User: The target is a helix-turn-helix protein from Bacillales: MELVKRNWLAELRNDIGLTQEAVAKMAKIERSTYTKAENGYPVRVKTAKSIASVLGVNWTLFFDNNCDLKGQRDVVNHN
The starting binder is a nanobody: QVQLVESGGGLVQAGGSLRLSCAASGNLSSTRLVGWYRQTPGSQRELVATITTNSGSNAGNTNYVDSVKGRFTISGDNAKNTVYLQMSSLKPEDTAVYYCNLINYYGYYAKYDSYWGQGTQVTVSS

Computed backbone of the complex, before any changes:
């Protein structure tokens, strides 16, 4: 299976000045779990919600196949 | 096109309290992430707390780093476009310049702009 990196996630984190370790600590997950999320590995819904809460985004972005283009996306993230 | 003004810093004795304010003006989106950060000389800026805010609600998701849980509370007042950090039981280790960060989200949350304030000094004497 080919992994598609979640570049939007890494770019957001860097722009707000957080390290991967800082996000992981606030989301109460292991740093390796967070790094896998940026690298396109499957994430559990609970993990996606925890990360999204820290970063202020909709957790459904982790499951949107079109959520990898910087600045312009076709996403379904309305709750 | 968004401006942030922090206020409320100052000198306080250990065990005391301060309330920081981050007042935002300009072209604000309906969904925003506001965070408080702090920095001491020679160190990286560290996150303290975040709140998601929405123009239709004062309630939002909050997150705190472990070192401030139970002592600091982040809250918002959307009518004033202001986010607060209530700091209680202050310790000398809390001495730092505190910065406010605001992320404006657009469209489907994939596009955003990031804004920083100038910082406000908090000094906690022992």
Where is the site?

Expert: It spans helical target residues, including Leu12, Asp15, Ile16, Lys25, Met26 and Ser53 to Leu55, and loop residues such as Leu18 and Gly56 to Asn58. Numbering is sequential along each chain, with no antibody scheme. All structures and binding changes here are computed, and none is confirmed by measurement. The starting nanobody, which has no reliable pose, is the first template, meaning the best design so far.

User: What does mutating the binder's tyrosine 109 to alanine do?

Expert: Predicted binding is about unchanged, so the template stays. With or without this CDR3 ring, the nanobody has no dependable placement.

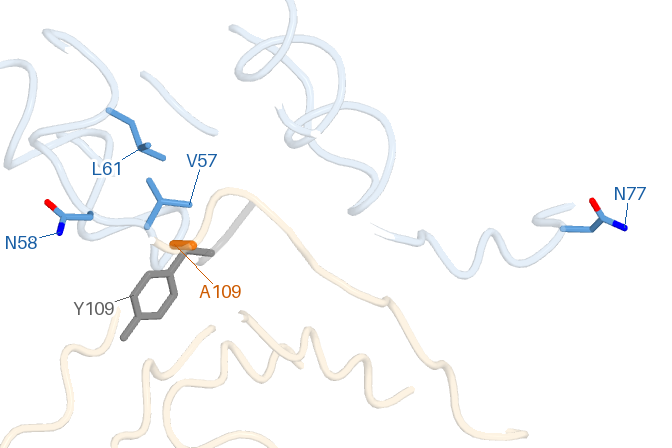
Tyrosine 109 to alanine near target Val57, Asn58 and Leu61, with the old side chain gray, the new one orange and target residues blue. The close-ups each come from a single predicted structure, whose polar contacts are dashed; the description keeps to bonds found in a majority of the models.

User: And threonine 50 to serine, in CDR2?

Expert: It scores level with the template and is not kept. Removing a methyl group leaves the pose unresolved.

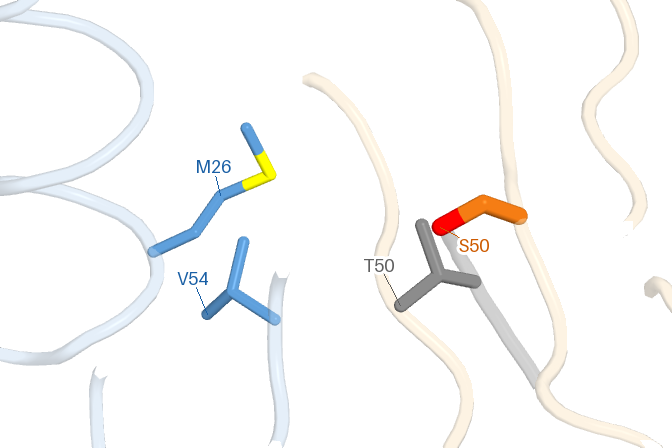
Threonine 50 to serine near target Met26 and Val54.

User: What about tyrosine 105 to leucine together with tyrosine 109 to arginine?

Expert: The pair is disfavored by the calculation. CDR3 loses two rings and gains a charge, but the pose is still uncertain and neither mutation can be blamed individually.

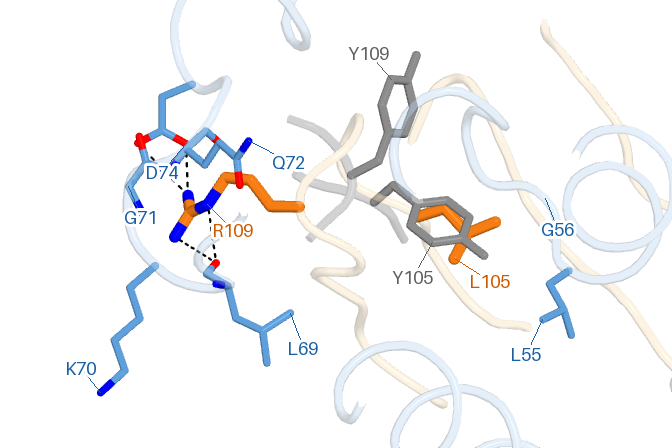
Tyrosine 105 to leucine and tyrosine 109 to arginine, with target Leu55, Gly56 and Leu69.

User: How does threonine 52 to serine fare?

Expert: It is predicted to bind far better and becomes the template. A credible pose appears, with this CDR2 serine grazing target Ser53 and Gly56. Such light contact hardly explains the gain, though threonine's extra methyl may obstruct a close approach.

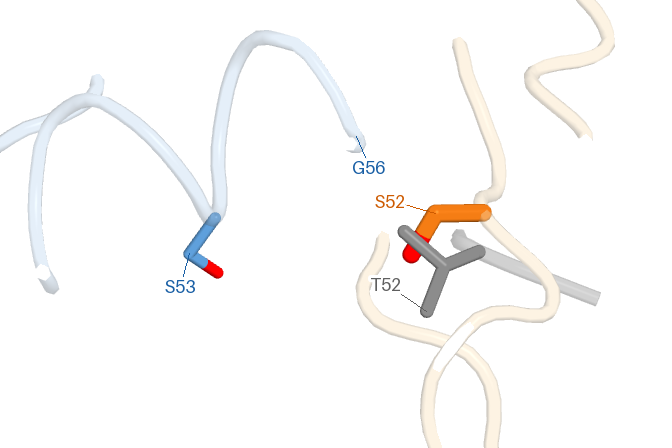
Threonine 52 to serine beside target Ser53 and Gly56.

User: Next is leucine 33 to phenylalanine, in CDR1.

Expert: The predicted effect is negative. Leucine rests against target Ile16 and Leu55, and phenylalanine keeps both while also reaching Gly56. The larger ring may fit this hydrophobic patch less comfortably, so leucine stays.

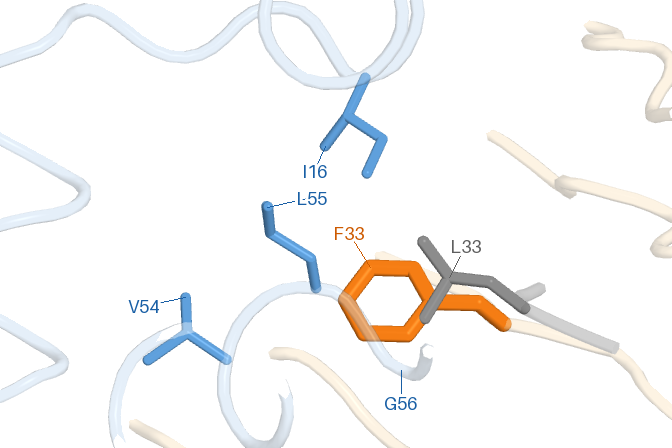
Leucine 33 to phenylalanine with target Ile16, Leu55 and Gly56.

User: What happens with alanine 110 to isoleucine?

Expert: This step scores below the template. The CDR3 alanine lies against target Leu69, whereas isoleucine only brushes Cys67. The nanobody shifts, and binder Asp66 loses its salt bridge to target Lys25, suggesting that bulk here disturbs distant contacts.

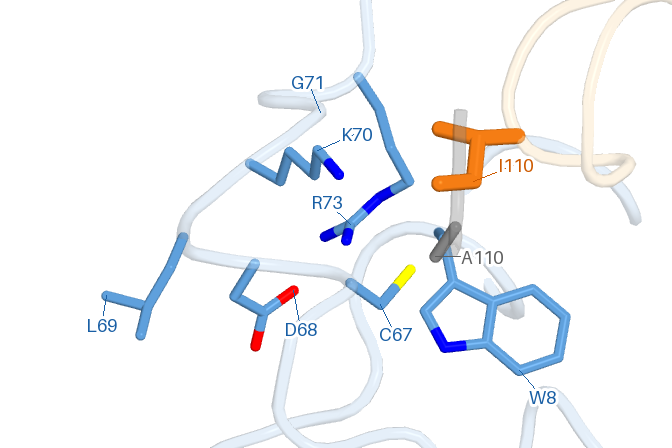
Alanine 110 to isoleucine near target Cys67 and Leu69.

User: And tyrosine 112 to serine?

Expert: That is predicted to impair binding severely. This CDR3 tyrosine contacts target Leu12, Asp15, Leu69 and Lys70, and hydrogen-bonds to Asp15. Serine holds no lasting contact and the pose moves, probably because its hydroxyl lacks the ring's reach.

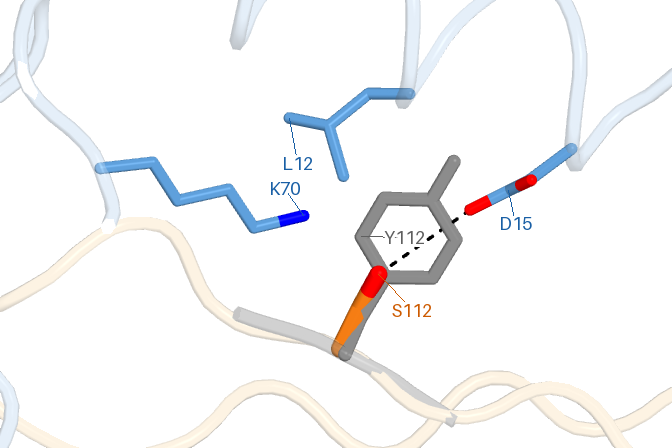
Tyrosine 112 to serine with target Leu12, Asp15 and Lys70, the old binder overlaid on the new pose.

User: What does tyrosine 105 to lysine do?

Expert: The calculation strongly disfavors it. Tyrosine packs against target Leu12, Gly56 and Val57 and hydrogen-bonds to the Leu55 backbone. With lysine, no reliable pose remains. A flexible, charged chain seems a poor substitute on this largely nonpolar surface.

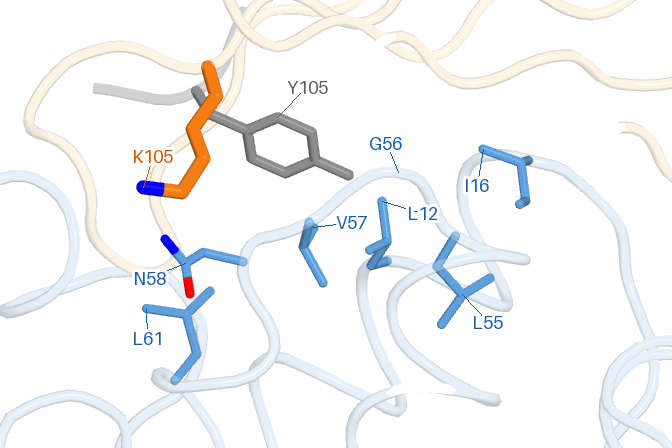
Tyrosine 105 to lysine among target Leu12, Leu55, Gly56 and Val57.

User: How about tyrosine 112 to asparagine?

Expert: It is predicted to bind worse. The short amide keeps none of tyrosine's contacts, including the bond to target Asp15. As the pose shifts, binder Tyr105 loses its hold on target Gly56 and the Leu55 backbone. Binder Leu33, Leu47 and Asn58 gain contacts with target Gly56, Ile16 and the Val57 backbone respectively, apparently without making up the loss.

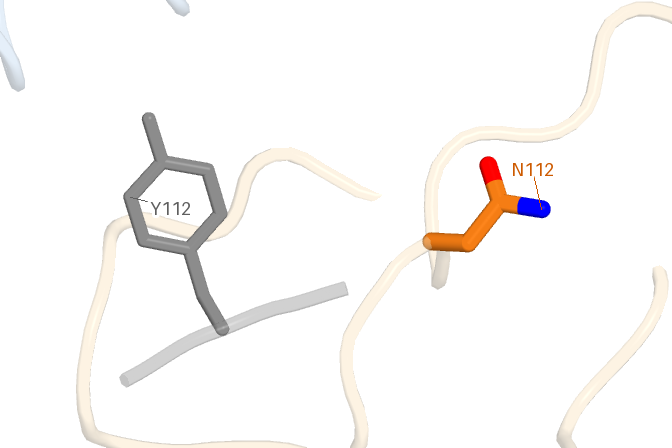
Tyrosine 112 to asparagine, the old binder overlaid on the new pose, with no target residue near enough to draw.

User: And tyrosine 105 to aspartate?

Expert: It scores far below the template. The ring's packing and its bond to the target's Leu55 backbone give way to an uncertain pose. Since both charges fare badly, the site probably needs a large, neutral side chain.

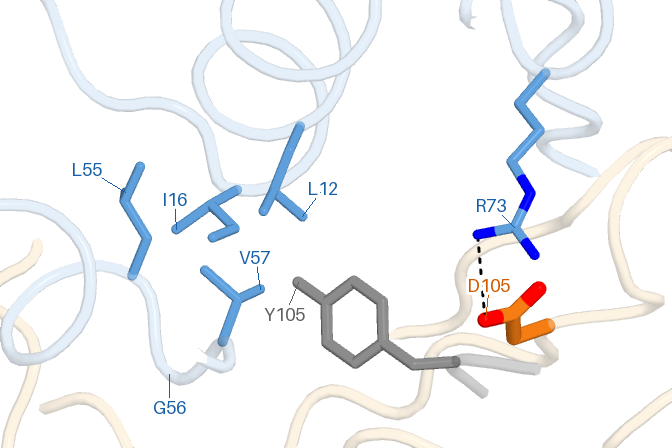
Tyrosine 105 to aspartate near target Leu12, Leu55, Gly56 and Val57.

User: What about isoleucine 103 to phenylalanine?

Expert: The predicted effect is strongly positive, making this the new template. Isoleucine in CDR3 reaches only target Ile16, while phenylalanine also covers Leu12 and Asp15. The broad ring plausibly buries more of that helix face.

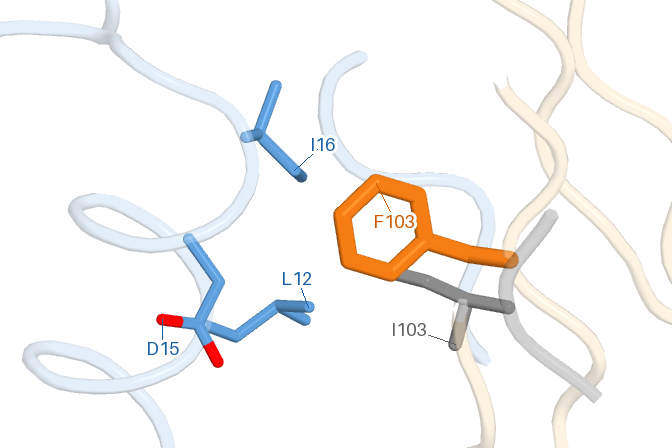
Isoleucine 103 to phenylalanine against target Leu12, Asp15 and Ile16.

User: How does serine 52 to tyrosine turn out?

Expert: Predicted binding is far worse. Serine skims target Ser53 and Gly56, whereas tyrosine presses on Gly56, and binder Asn61 loses its hydrogen bond to the Ser53 backbone. With serine ahead of both threonine and tyrosine, space here looks tight.

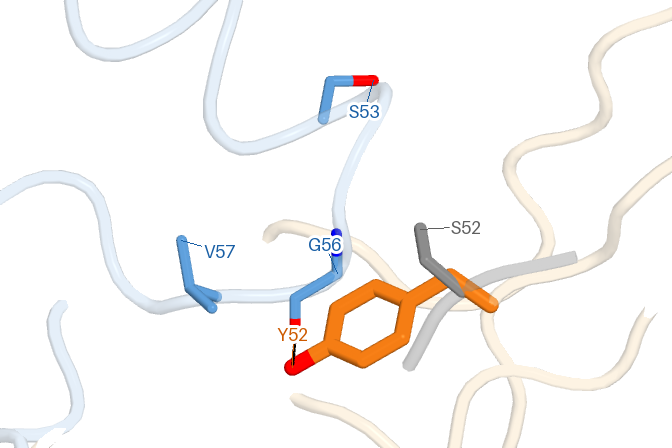
Serine 52 to tyrosine beside target Ser53, Gly56 and Val57.

User: Next is tyrosine 112 to methionine.

Expert: It is heavily disfavored by the calculation. Methionine still lies against target Leu12 and Asp15 but loses the hydrogen bond to Asp15. The pose shifts, separating binder Asn61 from target Ser53, Phe103 from Leu12 and Ala110 from Trp8. Taken together, the replacements suggest that both ring and hydroxyl matter.

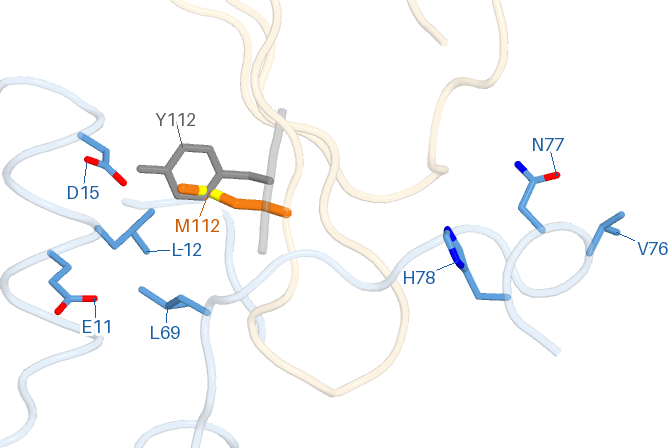
Tyrosine 112 to methionine near target Leu12 and Asp15.

User: What about threonine 53 to isoleucine with tyrosine 109 to glycine?

Expert: Together they are predicted to improve binding, and both enter the template. Binder position 53, in CDR2, has no stable target contact before or after. Tyrosine 109 brushes target Leu61, and glycine brushes Val57 too. The pose shifts: binder Ala110 leaves target Trp8, and binder Tyr108 gains a backbone-to-backbone hydrogen bond with target Asn58. Glycine's flexibility might permit that bond, but neither mutation is tested alone.

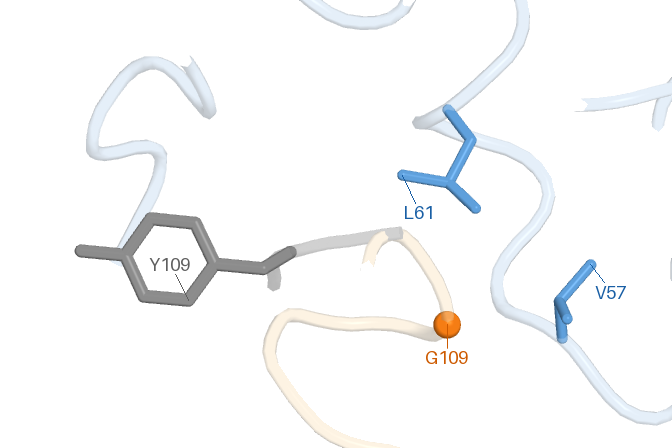
Tyrosine 109 to glycine near target Val57 and Leu61, the old binder overlaid on the new pose.

User: And tyrosine 108 to histidine?

Expert: The predicted effect is about neutral, so tyrosine stays. Histidine keeps the backbone bond and packing with target Asn58 but gives up Leu61 and His78, suggesting that those outer contacts add little.

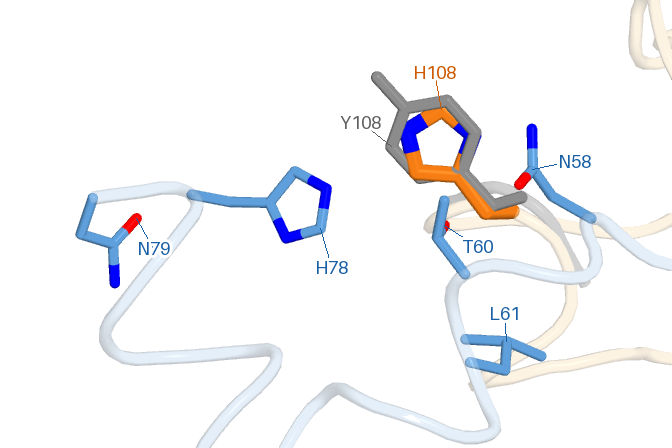
Tyrosine 108 to histidine with target Asn58, Leu61 and His78.

User: What does threonine 50 to tryptophan do?

Expert: It scores below the template. Threonine just reaches target Val54, while tryptophan packs against Leu18 and Met26 and hydrogen-bonds to the Val54 backbone. However, binder Asn63 loses target Met26 and binder Tyr105 loses its packing on Leu55, so the bulky ring may displace more useful contacts.

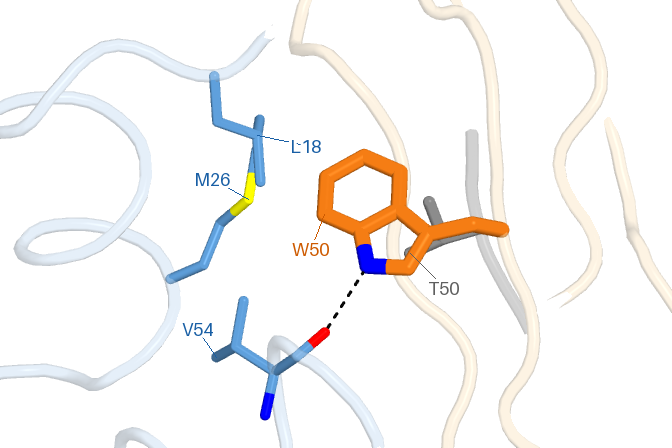
Threonine 50 to tryptophan among target Leu18, Met26 and Val54.

User: And leucine 33 to isoleucine?

Expert: It is predicted to bind far worse. Leucine sits against target Ile16 and Leu55, but its isomer yields no trustworthy pose. Branching next to the backbone may spoil the fit. Given phenylalanine's result, shape seems to matter beyond hydrophobicity.

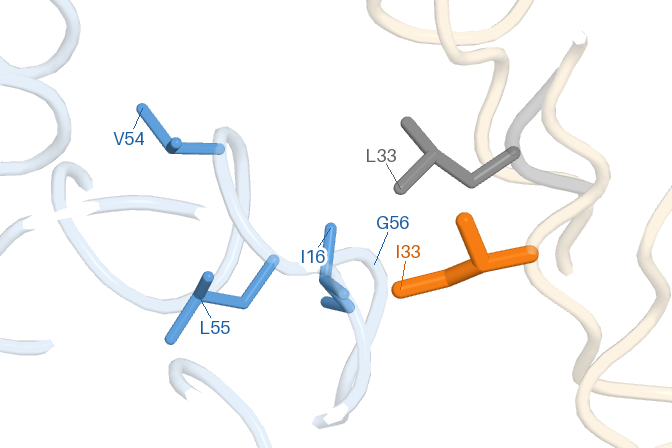
Leucine 33 to isoleucine near target Ile16 and Leu55.

User: Which design is best overall?

Expert: The one combining threonine 52 to serine, threonine 53 to isoleucine, isoleucine 103 to phenylalanine and tyrosine 109 to glycine. It scores far above the start and has a confidently predicted interface.
Its sequence is: QVQLVESGGGLVQAGGSLRLSCAASGNLSSTRLVGWYRQTPGSQRELVATISINSGSNAGNTNYVDSVKGRFTISGDNAKNTVYLQMSSLKPEDTAVYYCNLFNYYGYGAKYDSYWGQGTQVTVSS

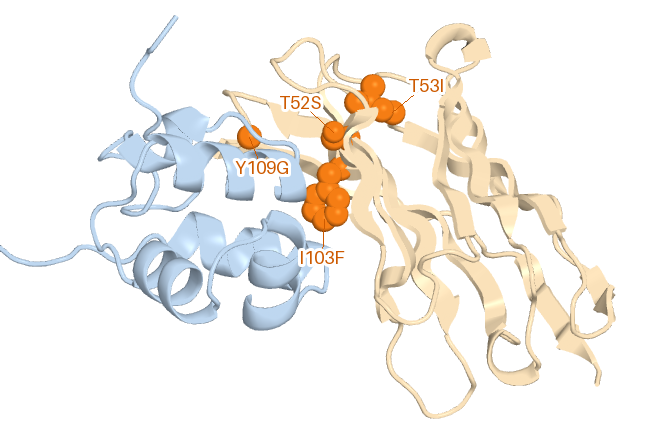
The final complex, with the target pale blue, the binder pale orange and side chains that differ from the start as orange spheres.

User: What does this target want from a binder?

Expert: The predictions favor covering target Leu12, Ile16 and Leu55 with well-fitted hydrophobic side chains: leucine at binder position 33, phenylalanine at 103 and tyrosines at 105 and 112. Those tyrosines also hydrogen-bond to the target's Leu55 backbone and Asp15 respectively. Binder position 108 bonds to target Asn58 through its backbone and tolerates histidine.

The framework contributes in the model too, though it is never mutated. Binder Tyr37 meets target Ile16, Leu47 meets Leu18, Asn61 hydrogen-bonds to Ser53, Asn63 rests on Met26, and Asp66 forms a salt bridge with Lys25.

On the binder, the calculations favor serine at 52, and Ile53 with Gly109 as a pair. They disfavor added bulk at 50, 52 and 110, charge at 105, and every replacement tried for Leu33 or Tyr112.